Interviewer: The target is a gamma-glutamylcyclotransferase from Gammaproteobacteria, possibly one domain of it: MQWYFAYGSNMNLARMQARGMTVLEALPGHLPGYSLCFNKRAADRSPGRAYANIRHQREGRVEGVLYRLADAGEIAKLDHFEGTPIYYSRECLPIVAAHGVQPAWVYIANPVFREEGLLPSADYLAHLLAGRELLSEDYWSTLSAWPVHPD

The starting design is a 93-residue minibinder: MKVFESLEEAKEYLDELIDSLNLPPDPDDKELLEKLRKAMYELEAEAEEKGYEVQRSLAVPAKDKDGNPVALLFVIGYNEETGKAVVLIKEVK

The predicted pose of the binder on its target:
Amino acid sequence: MQWYFAYGSNMNLARMQARGMTVLEALPGHLPGYSLCFNKRAADRSPGRAYANIRHQREGRVEGVLYRLADAGEIAKLDHFEGTPIYYSRECLPIVAAHGVQPAWVYIANPVFREEGLLPSADYLAHLLAGRELLSEDYWSTLSAWPVHPD
Amino acid sequence: MKVFESLEEAKEYLDELIDSLNLPPDPDDKELLEKLRKAMYELEAEAEEKGYEVQRSLAVPAKDKDGNPVALLFVIGYNEETGKAVVLIKEVK
């Protein structure tokens, strides 16, 4: 599968390119039945910080960037950065885009690394905000107002 | 390998199984991570060789019958032509 849905820091295309990802297309996409949260515990030296995750929520909606990668093998490059399969797992989910429903890889935090009451850093959140051109105005406004961890 | 009559049933089985595990809070072992990633790709390839397209891959920490730390790898595969799904499981030490 060459399709990948980013709802976190990989919505920043420059970050994707810096990680050596060959991206053929970047499209708006969304996932119904899930909501965005920041409950993936950071493994770094900054306790209280979190990375993005999604969780089931019947009335929820997660917006993000739907990437078409160069080929089906390209996703393995991201597995390294995501710490898969220990920190994040991959799941194939039906992403809604303008051309219809597109099955795509989605990274979801493994249960052992989920912790409530955490906040993203401002620097981390800025990567999500870089996806502005491919997010709805309301969704981007919600991200812009998200509480951040005091550094 | 366990076979299911639908993808939804396979996902529910795996979710319930994971919920029943007593998961330790922090399996932070980078050497284990690389070993698990190799094993994950092998398990995914096994699913595809049997005619199933990989739908989900994850690892969870566990303990063996003697109490030693292990990881359980899970792969869910789906065959669109038959509508059937599988869950492949591998223990990694």

How does it sit?

Designer: Its second strand pairs with the target's strand at Arg90 and Cys92, while its second helix covers the target's loop from Gly83 to Ile86. Binder Lys11 and Arg56 form salt bridges with target Glu91, and a binder loop reaches target Val112. Every structure and outcome here is a computed prediction, not a laboratory measurement.

Interviewer: What does E44I do in the opening round?

Designer: The modelled interaction gets much weaker. Binder Glu44, on the second helix, has a salt bridge with target Arg90, whereas isoleucine finds no lasting contact. Losing that charge pair probably contributes. The starting design stays.

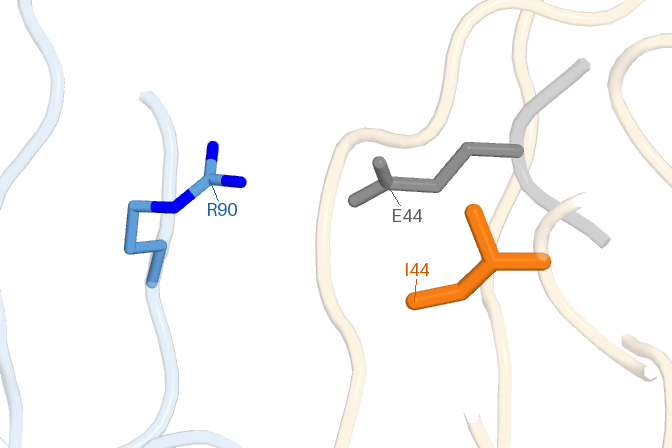
E44I beside target Arg90, with the old side chain gray, the new one orange and target residues blue. Only one of the repeated predictions is pictured each time, with dashes for its possible hydrogen bonds; a bond that most other predictions lack is treated as absent in the text.

Interviewer: And K11A/L33Y/R37Y?

Designer: The predicted effect is strongly negative, and the edits are dropped. They remove Lys11's salt bridge, replace Leu33 against target Gly83 and Ile86, and take away Arg37's hydrogen bonds to the backbone of target Asp79 and Thr84. The variant cannot be placed reliably, so its new contacts are unknown.

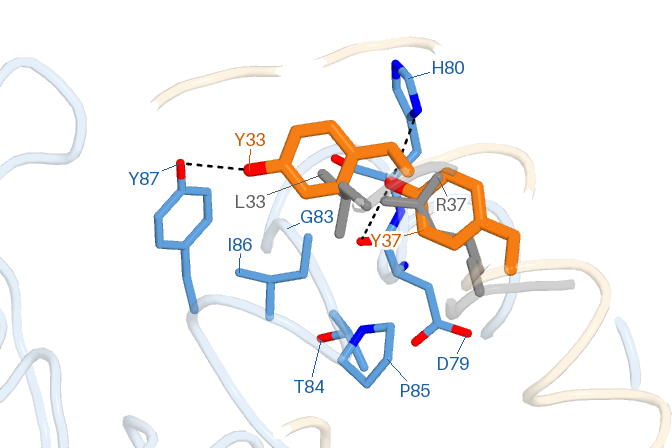
R37Y and L33Y with target Asp79, His80 and Gly83 through Tyr87.

Interviewer: What about K11Y/L33A/Q55S?

Designer: That is computed to be very unfavorable too. Tyr11, on the first helix, only grazes target Glu91 and Cys92, and little Ala33 hardly reaches target Ile86. Ser55 keeps the backbone bond to target Cys92 but loses glutamine's packing. Any of these losses could matter.

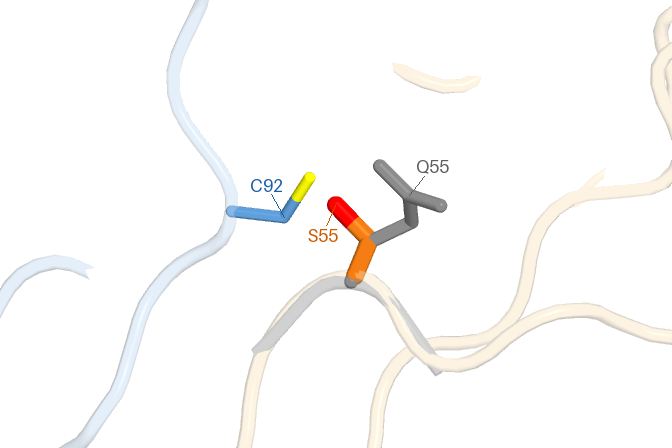
Q55S beside target Cys92.

Interviewer: How does L33I/E44F/L58I fare?

Designer: The modelled interaction gets stronger, making this the best design so far. Ile33 rests against target Ile86 and Tyr87, where leucine met Gly83 and Ile86. On the pairing strand, Ile58 turns glancing contacts with target Ser89 and Asn110 into firm ones. Phe44 merely brushes target Arg90, so that salt bridge is dispensable in this combination. Branched side chains may fit these spots better, but no edit is isolated.

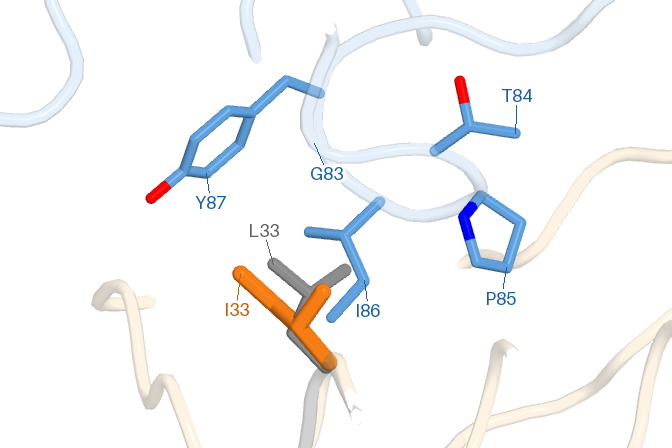
L33I with target Gly83 through Tyr87.

Interviewer: What happens with M40Y?

Designer: It is predicted to be highly deleterious and is discarded. Like methionine, tyrosine lies against target Thr84 and Pro85. Elsewhere some packing is gained, but binder Lys11 loses its salt bridge, Arg37 its packing with target Asp79, and Ile58 its contact with target Asn110. The rigid ring may displace the binder where flexible methionine adapts.

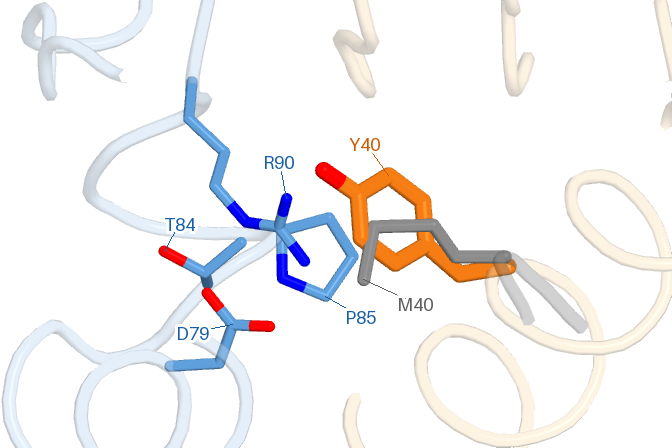
M40Y with target Asp79, Thr84, Pro85 and Arg90.

Interviewer: And L23I/P25Y/Q55Y?

Designer: The modelled interaction weakens sharply, so none is kept. In the binder's loop, Ile23 loses leucine's contact with target Val112, while Tyr25 gains one with target Ile86. Tyr55 retains the backbone bond and adds packing with target Cys92. Extra contacts alone evidently guarantee nothing.

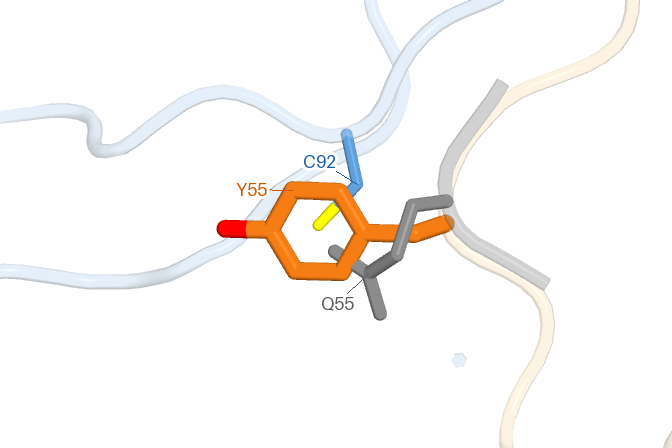
Q55Y beside target Cys92.

Interviewer: What comes of D28E/V54I/I58F?

Designer: A large negative effect is predicted, and the set is dropped. Loop residue Asp28 has no stable contact at this stage, and glutamate only skims target Ala43, Arg45 and Tyr87. Ile54 meets target Trp105 as valine does. Phe58 keeps target Ser89 but loses Asn110, perhaps because the ring fits poorly.

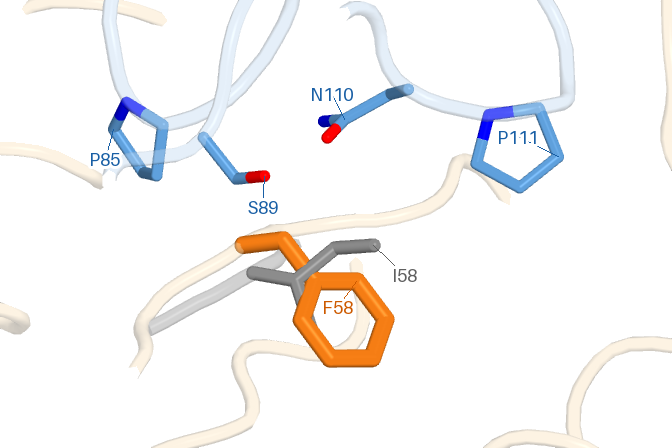
I58F with target Pro85, Ser89, Asn110 and Pro111.

Interviewer: How about K11R/L23M/Q55H?

Designer: These are computed to be strongly unfavorable and are not kept. Arg11 preserves the bridge to target Glu91 and adds a hydrogen bond to the backbone of target Cys92. Met23 still meets target Val112, and His55 keeps its backbone bond while nestling against Cys92. The contacts don't explain the decline.

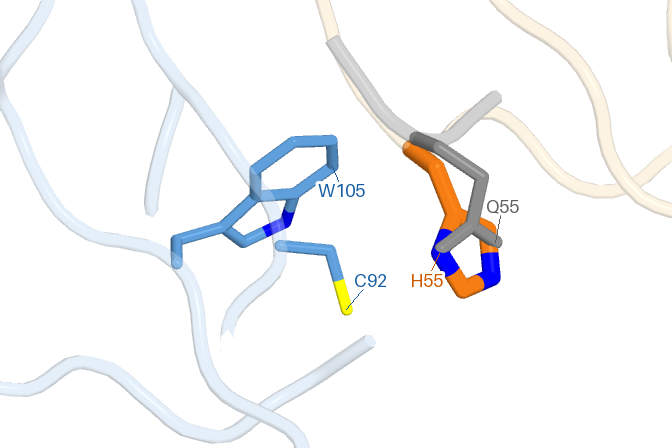
Q55H with target Cys92 and Trp105.

Interviewer: What does L36E/P61I/A62P do?

Designer: It is predicted to be beneficial and becomes the best design so far. Glu36, on the second helix, lies against target Pro85 and Ile86 as leucine did, presumably through its hydrocarbon stem. In the loop after the pairing strand, Ile61 trades proline's contact with target Val112 for a faint one with Ile86, and position 62 stays out of contact. Binder Asp26 gains packing with target Val112, Ile33 with Gly83, and Ala59 with Ile86. The binder may settle more closely, though credit cannot be divided.

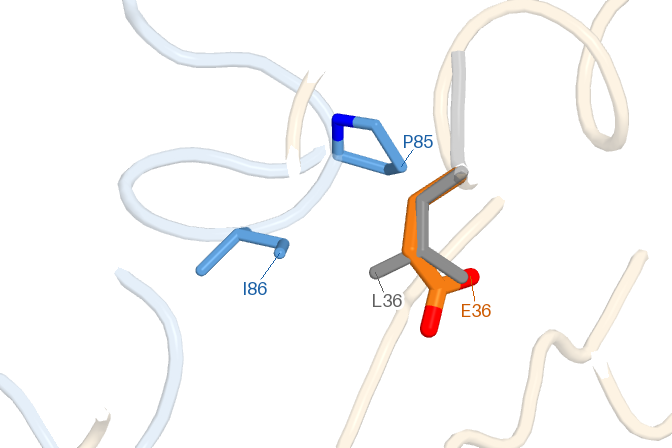
L36E with target Pro85 and Ile86.

Interviewer: And P24L?

Designer: The predicted effect is positive, giving a new best design so far. Leucine, like proline, only grazes target Val112, but its neighbors rearrange. Binder Pro25 gains a backbone hydrogen bond to target Arg41, and Pro27 settles against target Ile86 and Val112, while Asp26 leaves target Val112 and Phe113. Removing proline's backbone constraint plausibly lets the loop fit better.

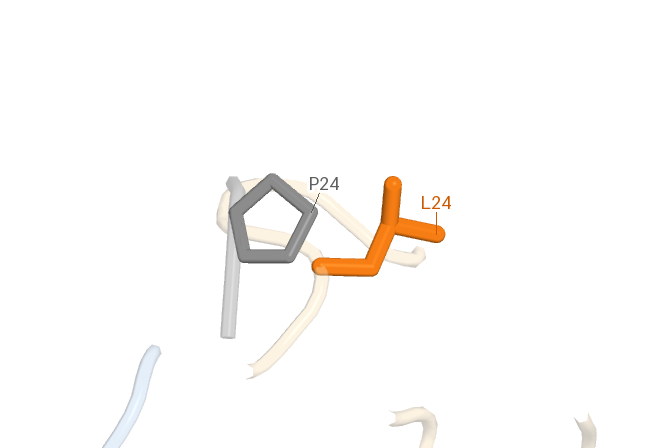
P24L, with no target residue near enough to be drawn.

Interviewer: What about L73Q?

Designer: It is predicted to be neutral, so leucine stays. On the third strand, Leu73 touches target Pro85, which polar glutamine hardly does. Binder Ile33 loses target Gly83, but Arg37 gains packing with Pro85 and Phe44 with Arg90, perhaps compensating.

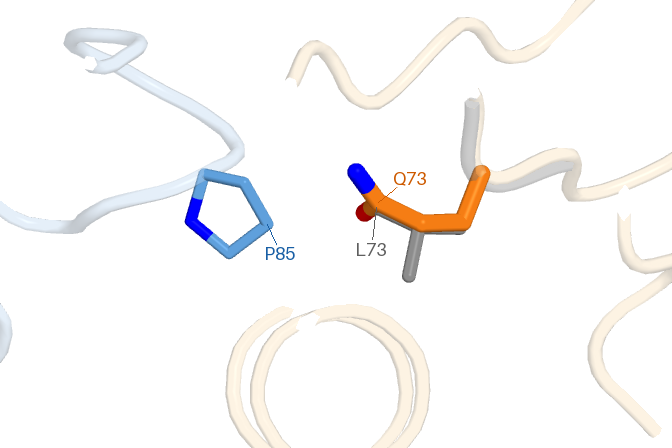
L73Q beside target Pro85.

Interviewer: How does L24Y/D28E/I58F turn out?

Designer: The modelled interaction becomes far weaker, and the edits are discarded. Tyr24 stays marginal, like leucine. Glu28 gains a salt bridge with target Arg45 but gives up aspartate's current contact with target Ala43 and hydrogen bond to Tyr87. Binder Asp26 also loses a bridge to target Arg41. Phe58 keeps both Ser89 and Asn110 on the target this time, so losing Asn110 cannot explain both rounds containing it.

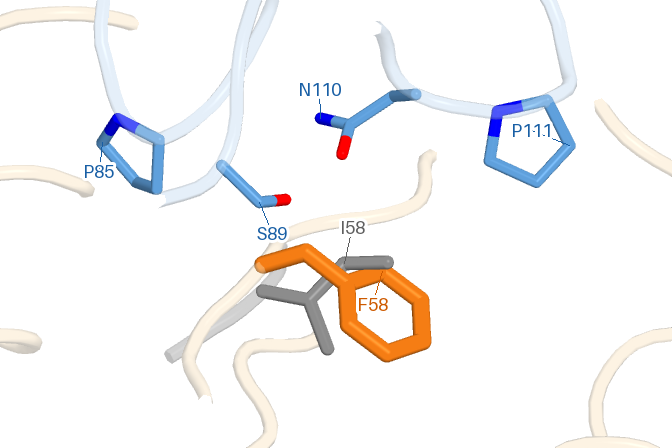
I58F with target Pro85, Ser89, Asn110 and Pro111.

Interviewer: And E36L/R56F/I61Y?

Designer: That set is computed to be very unfavorable and is dropped. Leu36 covers the same residues as glutamate. On the pairing strand, Phe56 touches target Ser89 and Glu91 but cannot form arginine's salt bridge. Tyr61 loses the contact that Ile61 now makes with target Ile86. The binder's 25–26 stretch also loses its bonds to target Arg41 and Arg45, so several lost polar links may contribute.

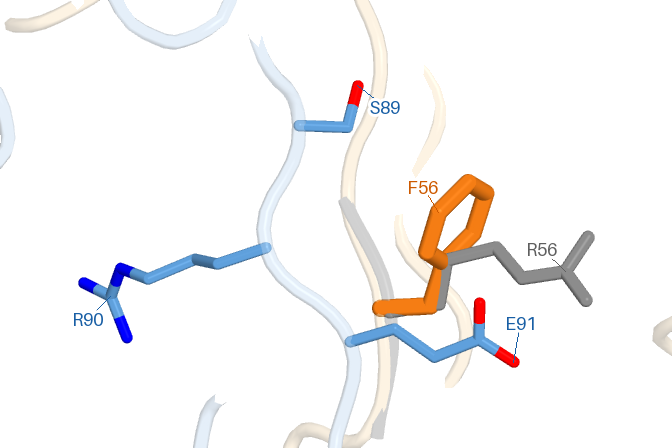
R56F with target Ser89, Arg90 and Glu91.

Interviewer: What follows from D28S/I33F/R56S?

Designer: The predicted effect is heavily negative, so nothing carries forward. Ser28 loses aspartate's contacts, and Phe33 keeps target Ile86 and Tyr87 but not Gly83. Ser56 touches target Glu91 without a salt bridge, and binder Lys11's bridge disappears too. Leaving that carboxylate without either partner is a plausible cost.

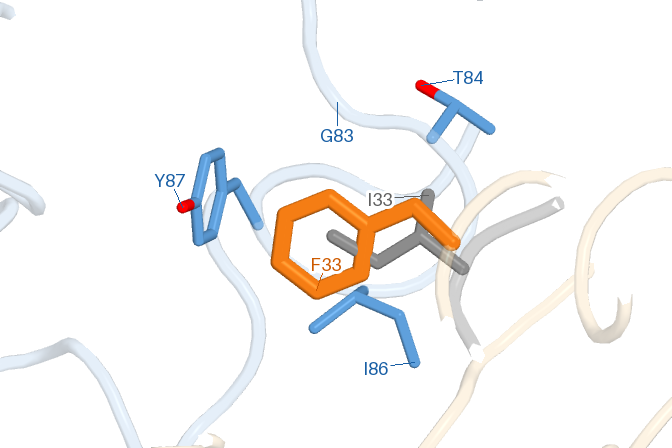
I33F with target Gly83, Thr84, Ile86 and Tyr87.

Interviewer: And E36R?

Designer: The modelled interaction gets weaker, so glutamate stays. Arginine still lies against target Pro85 and Ile86. Despite gains elsewhere, binder Pro27 loses target Ile86, Met40 loses target Thr84, and Arg37 loses its bond to the backbone of target Asp79. A longer, positive side chain next to Arg37 may unsettle the helix's fit.

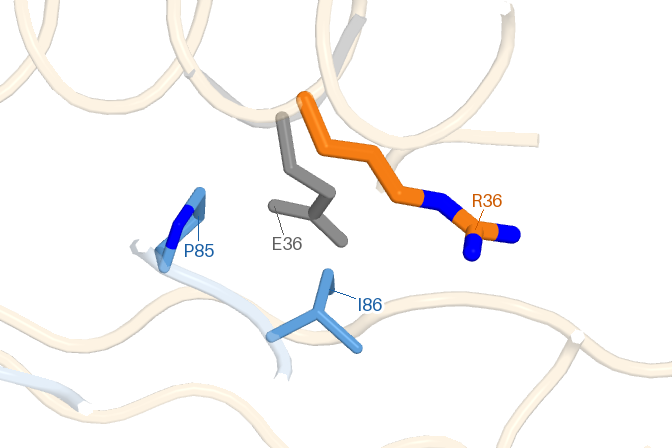
E36R with target Pro85 and Ile86.

Interviewer: Which design is best overall?

Designer: The one carrying P24L/L33I/L36E/E44F/L58I/P61I/A62P. Its interface is modelled with confidence, and its predicted interaction is much stronger than at the start.

Its sequence is: MKVFESLEEAKEYLDELIDSLNLLPDPDDKELIEKERKAMYELFAEAEEKGYEVQRSIAVIPKDKDGNPVALLFVIGYNEETGKAVVLIKEVK

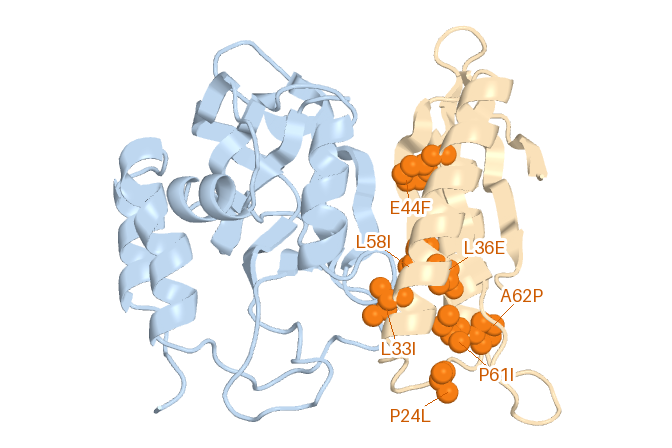
The final complex, with the target pale blue, the binder pale orange and side chains that differ from the start as orange spheres.

Interviewer: What does this target want from a binder?

Designer: The predictions favor a strand paired with target Arg90 and Cys92 through the backbone of binder residues 57 and 55, with positive side chains at 11 and 56 facing target Glu91. They favor close packing around the target's 83–87 loop from binder Ile33, Glu36, flexible Met40, Ala59 and Ile61, with Ile58 beside target Ser89 and Asn110. Binder Arg37 and Tyr41 supply hydrogen bonds around target Asp79. In the binder's loop, leucine is preferred to proline at 24, Leu23 and Pro27 cover target Val112, Asp26 pairs with target Arg41 and Arg45, and Asp28 bonds to target Tyr87.

The predictions argue against tyrosine at binder position 40, arginine at 36, and isoleucine in place of Glu44. Aromatic rings at 33, 56 or 58 and loss of the bridges to target Glu91 also accompany weaker modelled interactions, though those warnings are less certain because other changes come with them.